Designing an antibody Fv against an archaeal KaiC-like protein

The target is a KaiC-like domain-containing protein from a Desulfurococcaceae archaeon, possibly just one domain of it.

Target sequence: MRVISDLRELMEVVYGRDVVLVVISRTGVPEARVLQKTLRRIEEKSRGLVTTVMFLSEELKNDTVTISLFFKGVEVVRQDGIFGNEKKDYEALKWTISSVLNSRGVETPF

Starting Fv, numbered sequentially along each chain: VH: QVQLVESGAEVKKPGSSVKVSCKASGGTFSRLVISWVRQAPGRGLEWMGRFIPLLELKNYAQNFPGRVTITADKSTSTVYMELRSLTSDDTAVYYCARVSDYGGLDVWGQGTMVTVSS VL: AIRMTQSPSTLSASVGDRVTITCRASQTIKNDLAWYQQKPGKAPKLLIYDASKLQSGVPSRFSGSGSGTEFTLTISSLQPDDFATYYCQQYYDRKQLTFGQGTRLEIK

Folding the sequences together gives this model.
């Protein structure tokens, strides 16, 4: 999992990897802290297929957490909010990632 | 069904700028990824840059260093491309096109002819 | 930037012919390649994406093949509507997309 706050660095990751999961949040949001463990687990269980990013934006005016999946540099999924439970959030994101990648002919190790 | 409608033809003097609009309908603008592509008369296609609505991310082709700005207006579902410091070599048709989820350009505007002459 | 080279530059053929157009990349682009058709005065039309996948609404006489650096577009039985210019495009380098120079398919 990478922690990024610079848009240029974010774009380097999104364009440099085939599968990137990005969480967008303000610093200190409780939902974002819950997701840190979830993101590390996703990256590990995908055996490096999925690169995960926590993007901390100081320009956000609210505590909404946005989760975006990028495939080959294109945003293909966007989700606002989470369950707030590590196991449920992991299983939900795993299902979403697997569904999207399988529909594009990419096998997932989950 | 996404449809893209571009602004009308323009005639410009060297050294000026042009701003072409691309109005989208029939889709969700917050998910609409737009590329700009140009074609000089009798020539091939040249990618200029891309707009991604998430965080208003942009990337620009290296062959237009510092000359291209892509912006958007969510309230009108419109993406804009501005090309500065025009020369006669910039005479071309300028297309906007949707980037599909698979990476290809699957919906195109009708094109905007920009003529640069003294 | 990844250079995309098409051959031939111009191709003359008759209705019913099998036509093949080649696209070569200066480095591997895996399967991140699209084919477009363009008629005079019109915007390009996407035919093939991911090197071999047919875009919705495109006739099945169009097919794509190849991976890495060598790619082909094939029209199995040329129709009058197929006389146009064809472009390949790589999107492997997501920061600098490039097109081939085009192949003009003309009636013989």

Every structure and binding outcome here is a computed prediction, and none is an experimental measurement.

The first round makes the heavy-chain replacement N59G in CDR-H2, and predicted binding is essentially unchanged. The asparagine rests against Y15, on a target helix. Glycine makes no lasting contact, and heavy-chain R50 also stops leaning on that tyrosine. Other binder residues surround Y15, which may be why these losses are tolerated. The starting design remains the baseline.

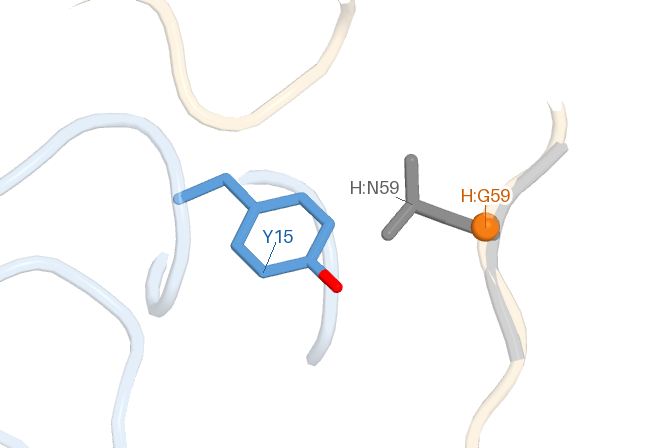
Heavy-chain N59G beside target Y15, with the old side chain in gray, the new one in orange and target residues in blue. Throughout, dashed lines are the polar contacts of just the one model drawn; the text goes by what most predictions agree on, which may be fewer bonds.

The next round combines two heavy-chain replacements, V33D in CDR-H1 and I52T in CDR-H2, and comes out ahead in the prediction. Where I52 simply lies against target Y15, threonine hydrogen-bonds to it and also meets target F70. V33 has no consistent partner, and the aspartate only grazes target G73 and V74. Nearby, heavy-chain R50 gains a hydrogen bond to the backbone of target G73, while heavy-chain L54 trades target R78 for S68 and heavy-chain N59 reaches target M11. Light-chain D32 sits less snugly against target K72 but keeps its salt bridge. The new hydrogen bonds plausibly help, though neither replacement can be credited separately. Both enter the baseline.

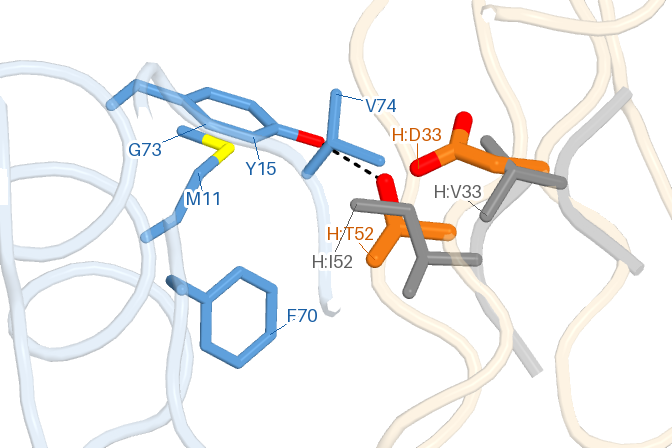
Heavy-chain V33D and I52T with target M11, Y15, F70, G73 and V74.

Heavy-chain L55I, also in CDR-H2, is predicted to weaken binding. Both isomers touch the same hydrophobic patch on the target, formed by L7 on a helix and I24 and F55 on strands. The differences lie elsewhere: heavy-chain L57 picks up target L7, but heavy-chain L54 leaves target S68 and light-chain R94 loses a hydrogen bond to the backbone of target R17. Isoleucine branches close to the backbone and may seat the loop a little differently, although its own contacts do not explain the result. Leucine stays.

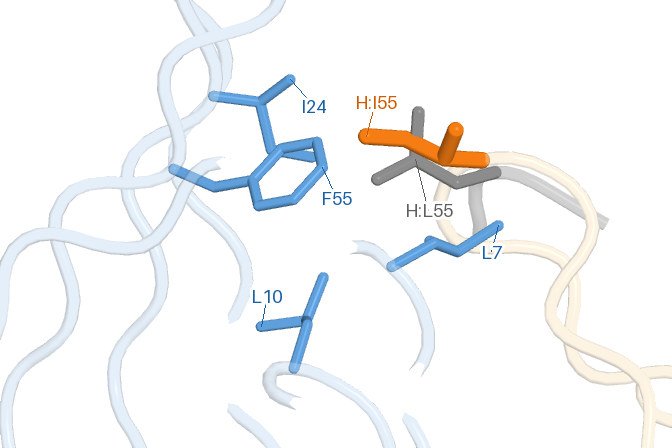
Heavy-chain L55I with target L7, L10, I24 and F55.

With heavy-chain S30W in CDR-H1, the predicted effect is positive. In the baseline, the serine only brushes target E75 and R78. Tryptophan lies along the whole stretch of target strand through E75, V76, V77 and R78. Light-chain R94 also settles against target G73, while heavy-chain L54 and N59 let go of target E75 and M11, respectively. A broad indole can cover both valines and the aliphatic stems of charged side chains, so added buried surface is the likely benefit. W30 is carried forward.

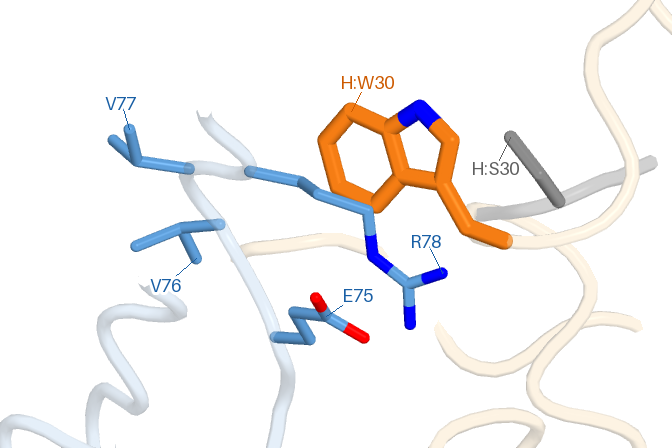
Heavy-chain S30W with target E75, V76, V77 and R78.

Light-chain D32Q in CDR-L1 brings a large predicted loss. The aspartate forms a salt bridge with K72 on a target loop. With glutamine, the Fv can no longer be placed reliably on the target, so there are no new contacts to interpret. Glutamine is polar but neutral and longer, which suggests that the charge, perhaps together with the short reach, matters here. The baseline keeps D32.

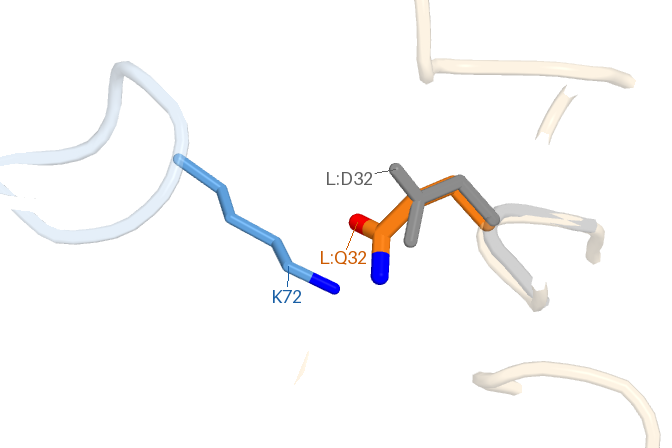
Light-chain D32Q near target K72, with the variant superimposed on the earlier design's pose.

The round with heavy-chain L54G comes out behind in the prediction. Leucine sits against target I24 and F70, whereas glycine makes only glancing contact with target E75 and R78. Its neighbours rearrange too: heavy-chain L55 exchanges target L7 and F55 for L10 and F70, and heavy-chain L57 meets target Y15. Light-chain R94 slips off target G73. Removing the side chain probably leaves a hydrophobic surface poorly filled, and the shifted loop does not seem to compensate. L54 is retained.

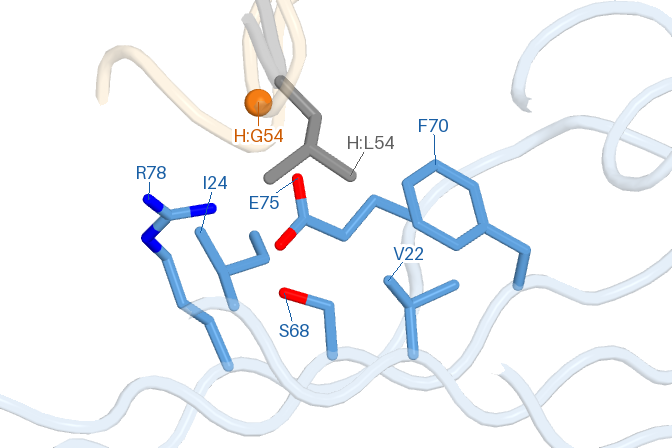
Heavy-chain L54G with target V22, I24, S68, F70, E75 and R78.

Heavy-chain D33L is inferior by the score. Leucine actually makes firmer contact with target V74 than the aspartate does. However, heavy-chain R50 loses its hydrogen bond to the backbone of target G73, and light-chain R94 loses its contact with the same glycine. That hydrogen bond first appears in the round that introduces D33, so the aspartate may work indirectly, by holding R50 in position. The baseline keeps it.

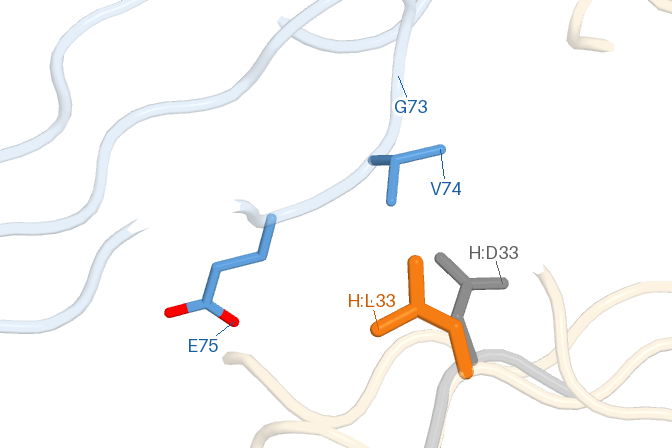
Heavy-chain D33L with target G73, V74 and E75.

Heavy-chain L55F leaves the prediction about level. Phenylalanine keeps the leucine's contacts with target L7, I24 and F55 and extends to target L10, while light-chain R94 again comes away from target G73. The patch apparently has room for an aromatic ring, but the extra contact brings no net advantage, and the replacement is not adopted.

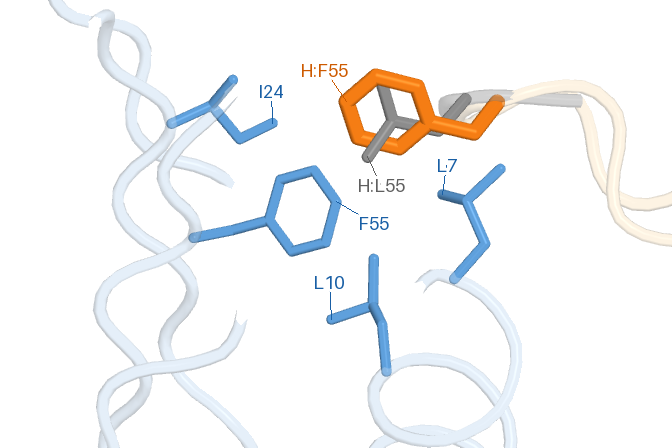
Heavy-chain L55F with target L7, L10, I24 and F55.

Another round pairs heavy-chain W30S with light-chain K95R in CDR-L3, and falls far behind in the prediction. Serine gives up the tryptophan's coverage of target E75 through R78, leaving a backbone hydrogen bond to R78. In the light chain, K95 touches target Y15 and forms a salt bridge with target E12. Arginine keeps the tyrosine contact but loses the bridge, despite having the same charge. Heavy-chain L57 also parts from target M11. The earlier S30W result suggests that removing the indole accounts for some of the loss, but the arginine's share cannot be isolated. Neither replacement is kept.

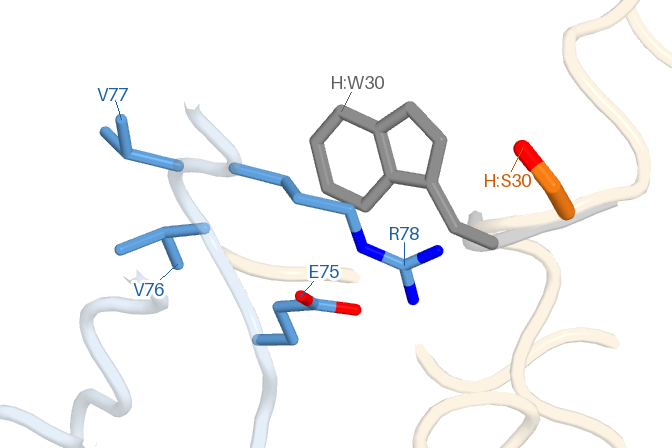
Heavy-chain W30S with target E75, V76, V77 and R78.

Heavy-chain Y102G in CDR-H3 makes no appreciable difference to predicted binding. The tyrosine leans on R104, on a target helix, and glycine has no persistent contact. Heavy-chain D101 still pairs with that arginine, so the ring may add little to what the salt bridge provides. The baseline is unchanged.

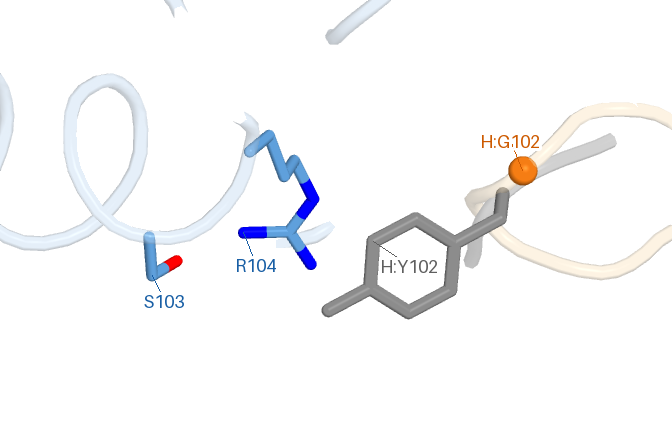
Heavy-chain Y102G with target S103 and R104.

Heavy-chain L55M is predicted to strengthen binding. Methionine preserves the contacts with target L7, I24 and F55 and adds target L10. Phenylalanine reaches the same residues without a gain, so touching L10 is not a sufficient explanation. More likely, the flexible, unbranched side chain fits the patch without disturbing other contacts, whereas isoleucine and phenylalanine each come with losses elsewhere. M55 joins the baseline.

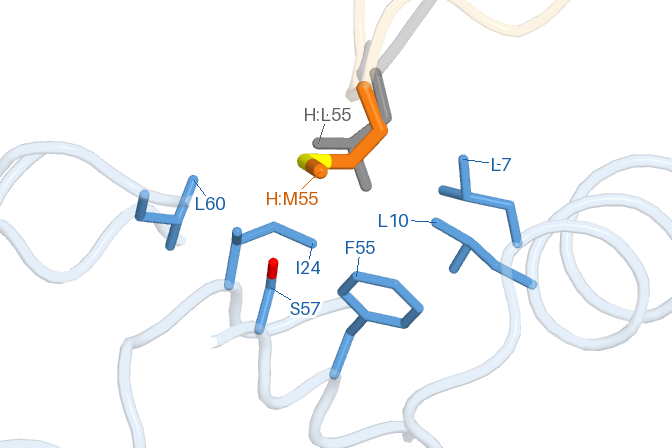
Heavy-chain L55M with target L7, L10, I24, F55, S57 and L60.

For light-chain R94A in CDR-L3, the predicted effect is strongly negative. The arginine hydrogen-bonds to the backbone of target Y15 and R17, forms a salt bridge with target D18, and lies against target Y15, K72 and G73. It thus links the end of a helix with two target loops. Alanine has neither the reach nor the charge for this, and the variant yields no trustworthy binding pose. R94 looks like an anchor, and it stays.

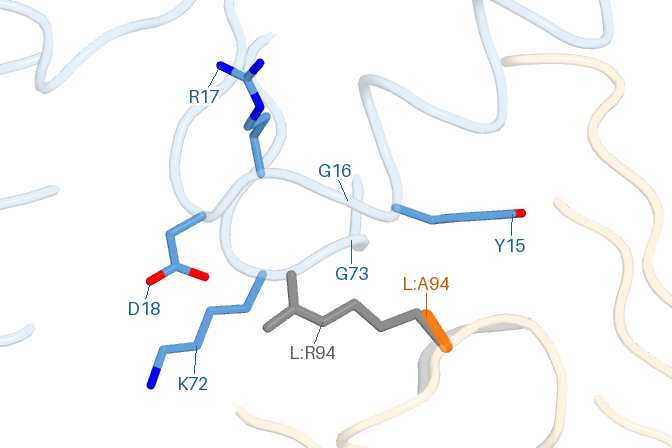
Light-chain R94A with target Y15, G16, R17, D18, K72 and G73, the variant superimposed on the earlier design's pose.

Heavy-chain W30N is predicted to weaken binding sharply. Asparagine holds none of the tryptophan's contacts along target E75 to R78, and light-chain R94 loses touch with target G73. Like serine, it is small and polar, which supports the idea that this strand is better served by a large ring. The baseline retains W30.

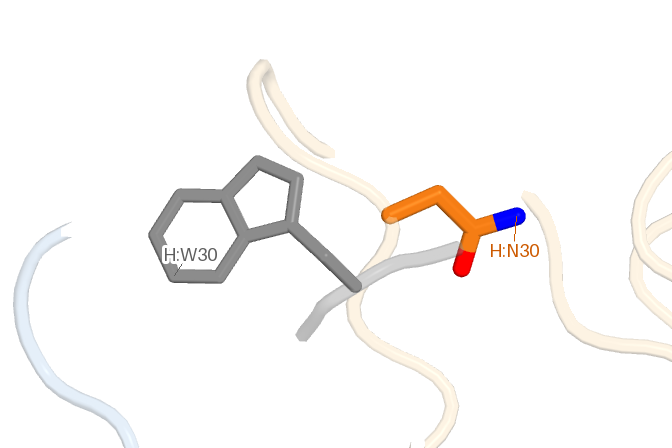
Heavy-chain W30N, with the old binder superimposed on the new pose and no target residue near enough to be drawn.

Heavy-chain L54D gives a predicted loss. In the current baseline, leucine nestles against target V22, I24, S68 and F70. Aspartate instead forms a salt bridge with target R78, which also brings it close to the like charge of target E75. Heavy-chain T52 loses both its hydrogen bond to target Y15 and its contact with target F70. Heavy-chain M55 shifts from target L7 to F70, and heavy-chain L57 moves onto target L7 and L10. As with glycine, vacating the hydrophobic surface seems to unsettle CDR-H2, and a new salt bridge does not repay that. Leucine stays.

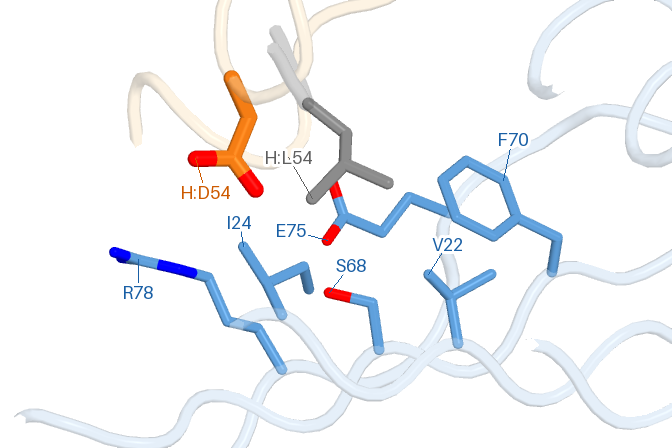
Heavy-chain L54D with target V22, I24, S68, F70, E75 and R78.

Heavy-chain S100F in CDR-H3 is neutral in the prediction. Serine and phenylalanine both merely skim target V74. The extra bulk apparently finds no surface to cover, and the replacement is not carried forward.

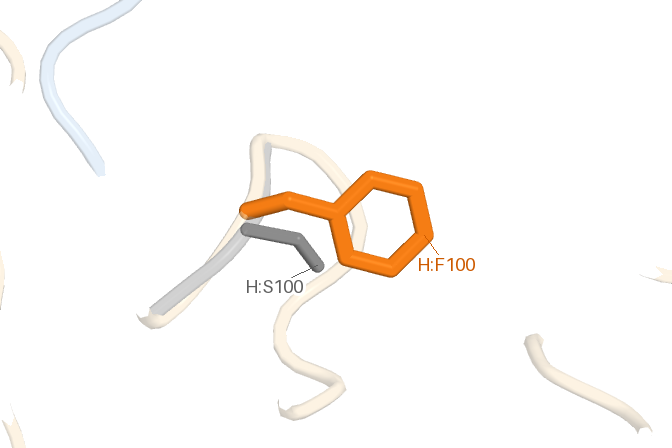
Heavy-chain S100F, with no target residue near enough to be drawn.

The best design overall carries the heavy-chain replacements S30W, V33D, I52T and L55M, with the light chain unchanged. It is predicted to bind far better than the starting Fv, and its interface is modelled with confidence.

Final Fv: VH: QVQLVESGAEVKKPGSSVKVSCKASGGTFWRLDISWVRQAPGRGLEWMGRFTPLMELKNYAQNFPGRVTITADKSTSTVYMELRSLTSDDTAVYYCARVSDYGGLDVWGQGTMVTVSS VL: AIRMTQSPSTLSASVGDRVTITCRASQTIKNDLAWYQQKPGKAPKLLIYDASKLQSGVPSRFSGSGSGTEFTLTISSLQPDDFATYYCQQYYDRKQLTFGQGTRLEIK

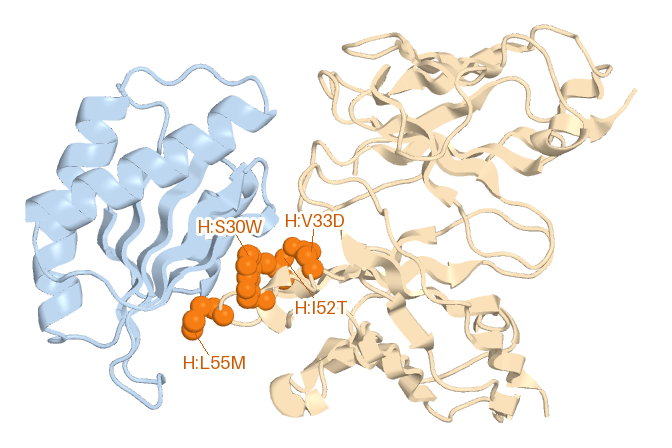
The final complex, with the target in pale blue, the binder in pale orange and the side chains that differ from the start as orange spheres.

The predictions favor a binder that covers this target's hydrophobic surfaces with the heavy chain and meets its charged loops with the light chain. Heavy-chain position 30 does best with a broad tryptophan over target E75 to R78. Heavy-chain 54 needs a hydrophobic side chain such as leucine against target V22, I24 and F70, and heavy-chain 55 prefers a flexible methionine among target L7, L10, I24 and F55. Heavy-chain D33 and T52 are favored as a pair, accompanying hydrogen bonds from T52 to target Y15 and from heavy-chain R50 to target G73. In the light chain, the predictions depend heavily on aspartate at 32, facing target K72, and arginine at 94, reaching target D18 and the nearby backbone. Light-chain K95, paired with target E12, is sensible to keep on weaker evidence.

Heavy-chain positions 59, 100 and 102 tolerate the replacements tried, with no predicted gain. The predictions argue against small polar residues at heavy-chain 30, leucine at 33, glycine or aspartate at 54 and isoleucine at 55, and against removing the charge at light-chain 32 or 94.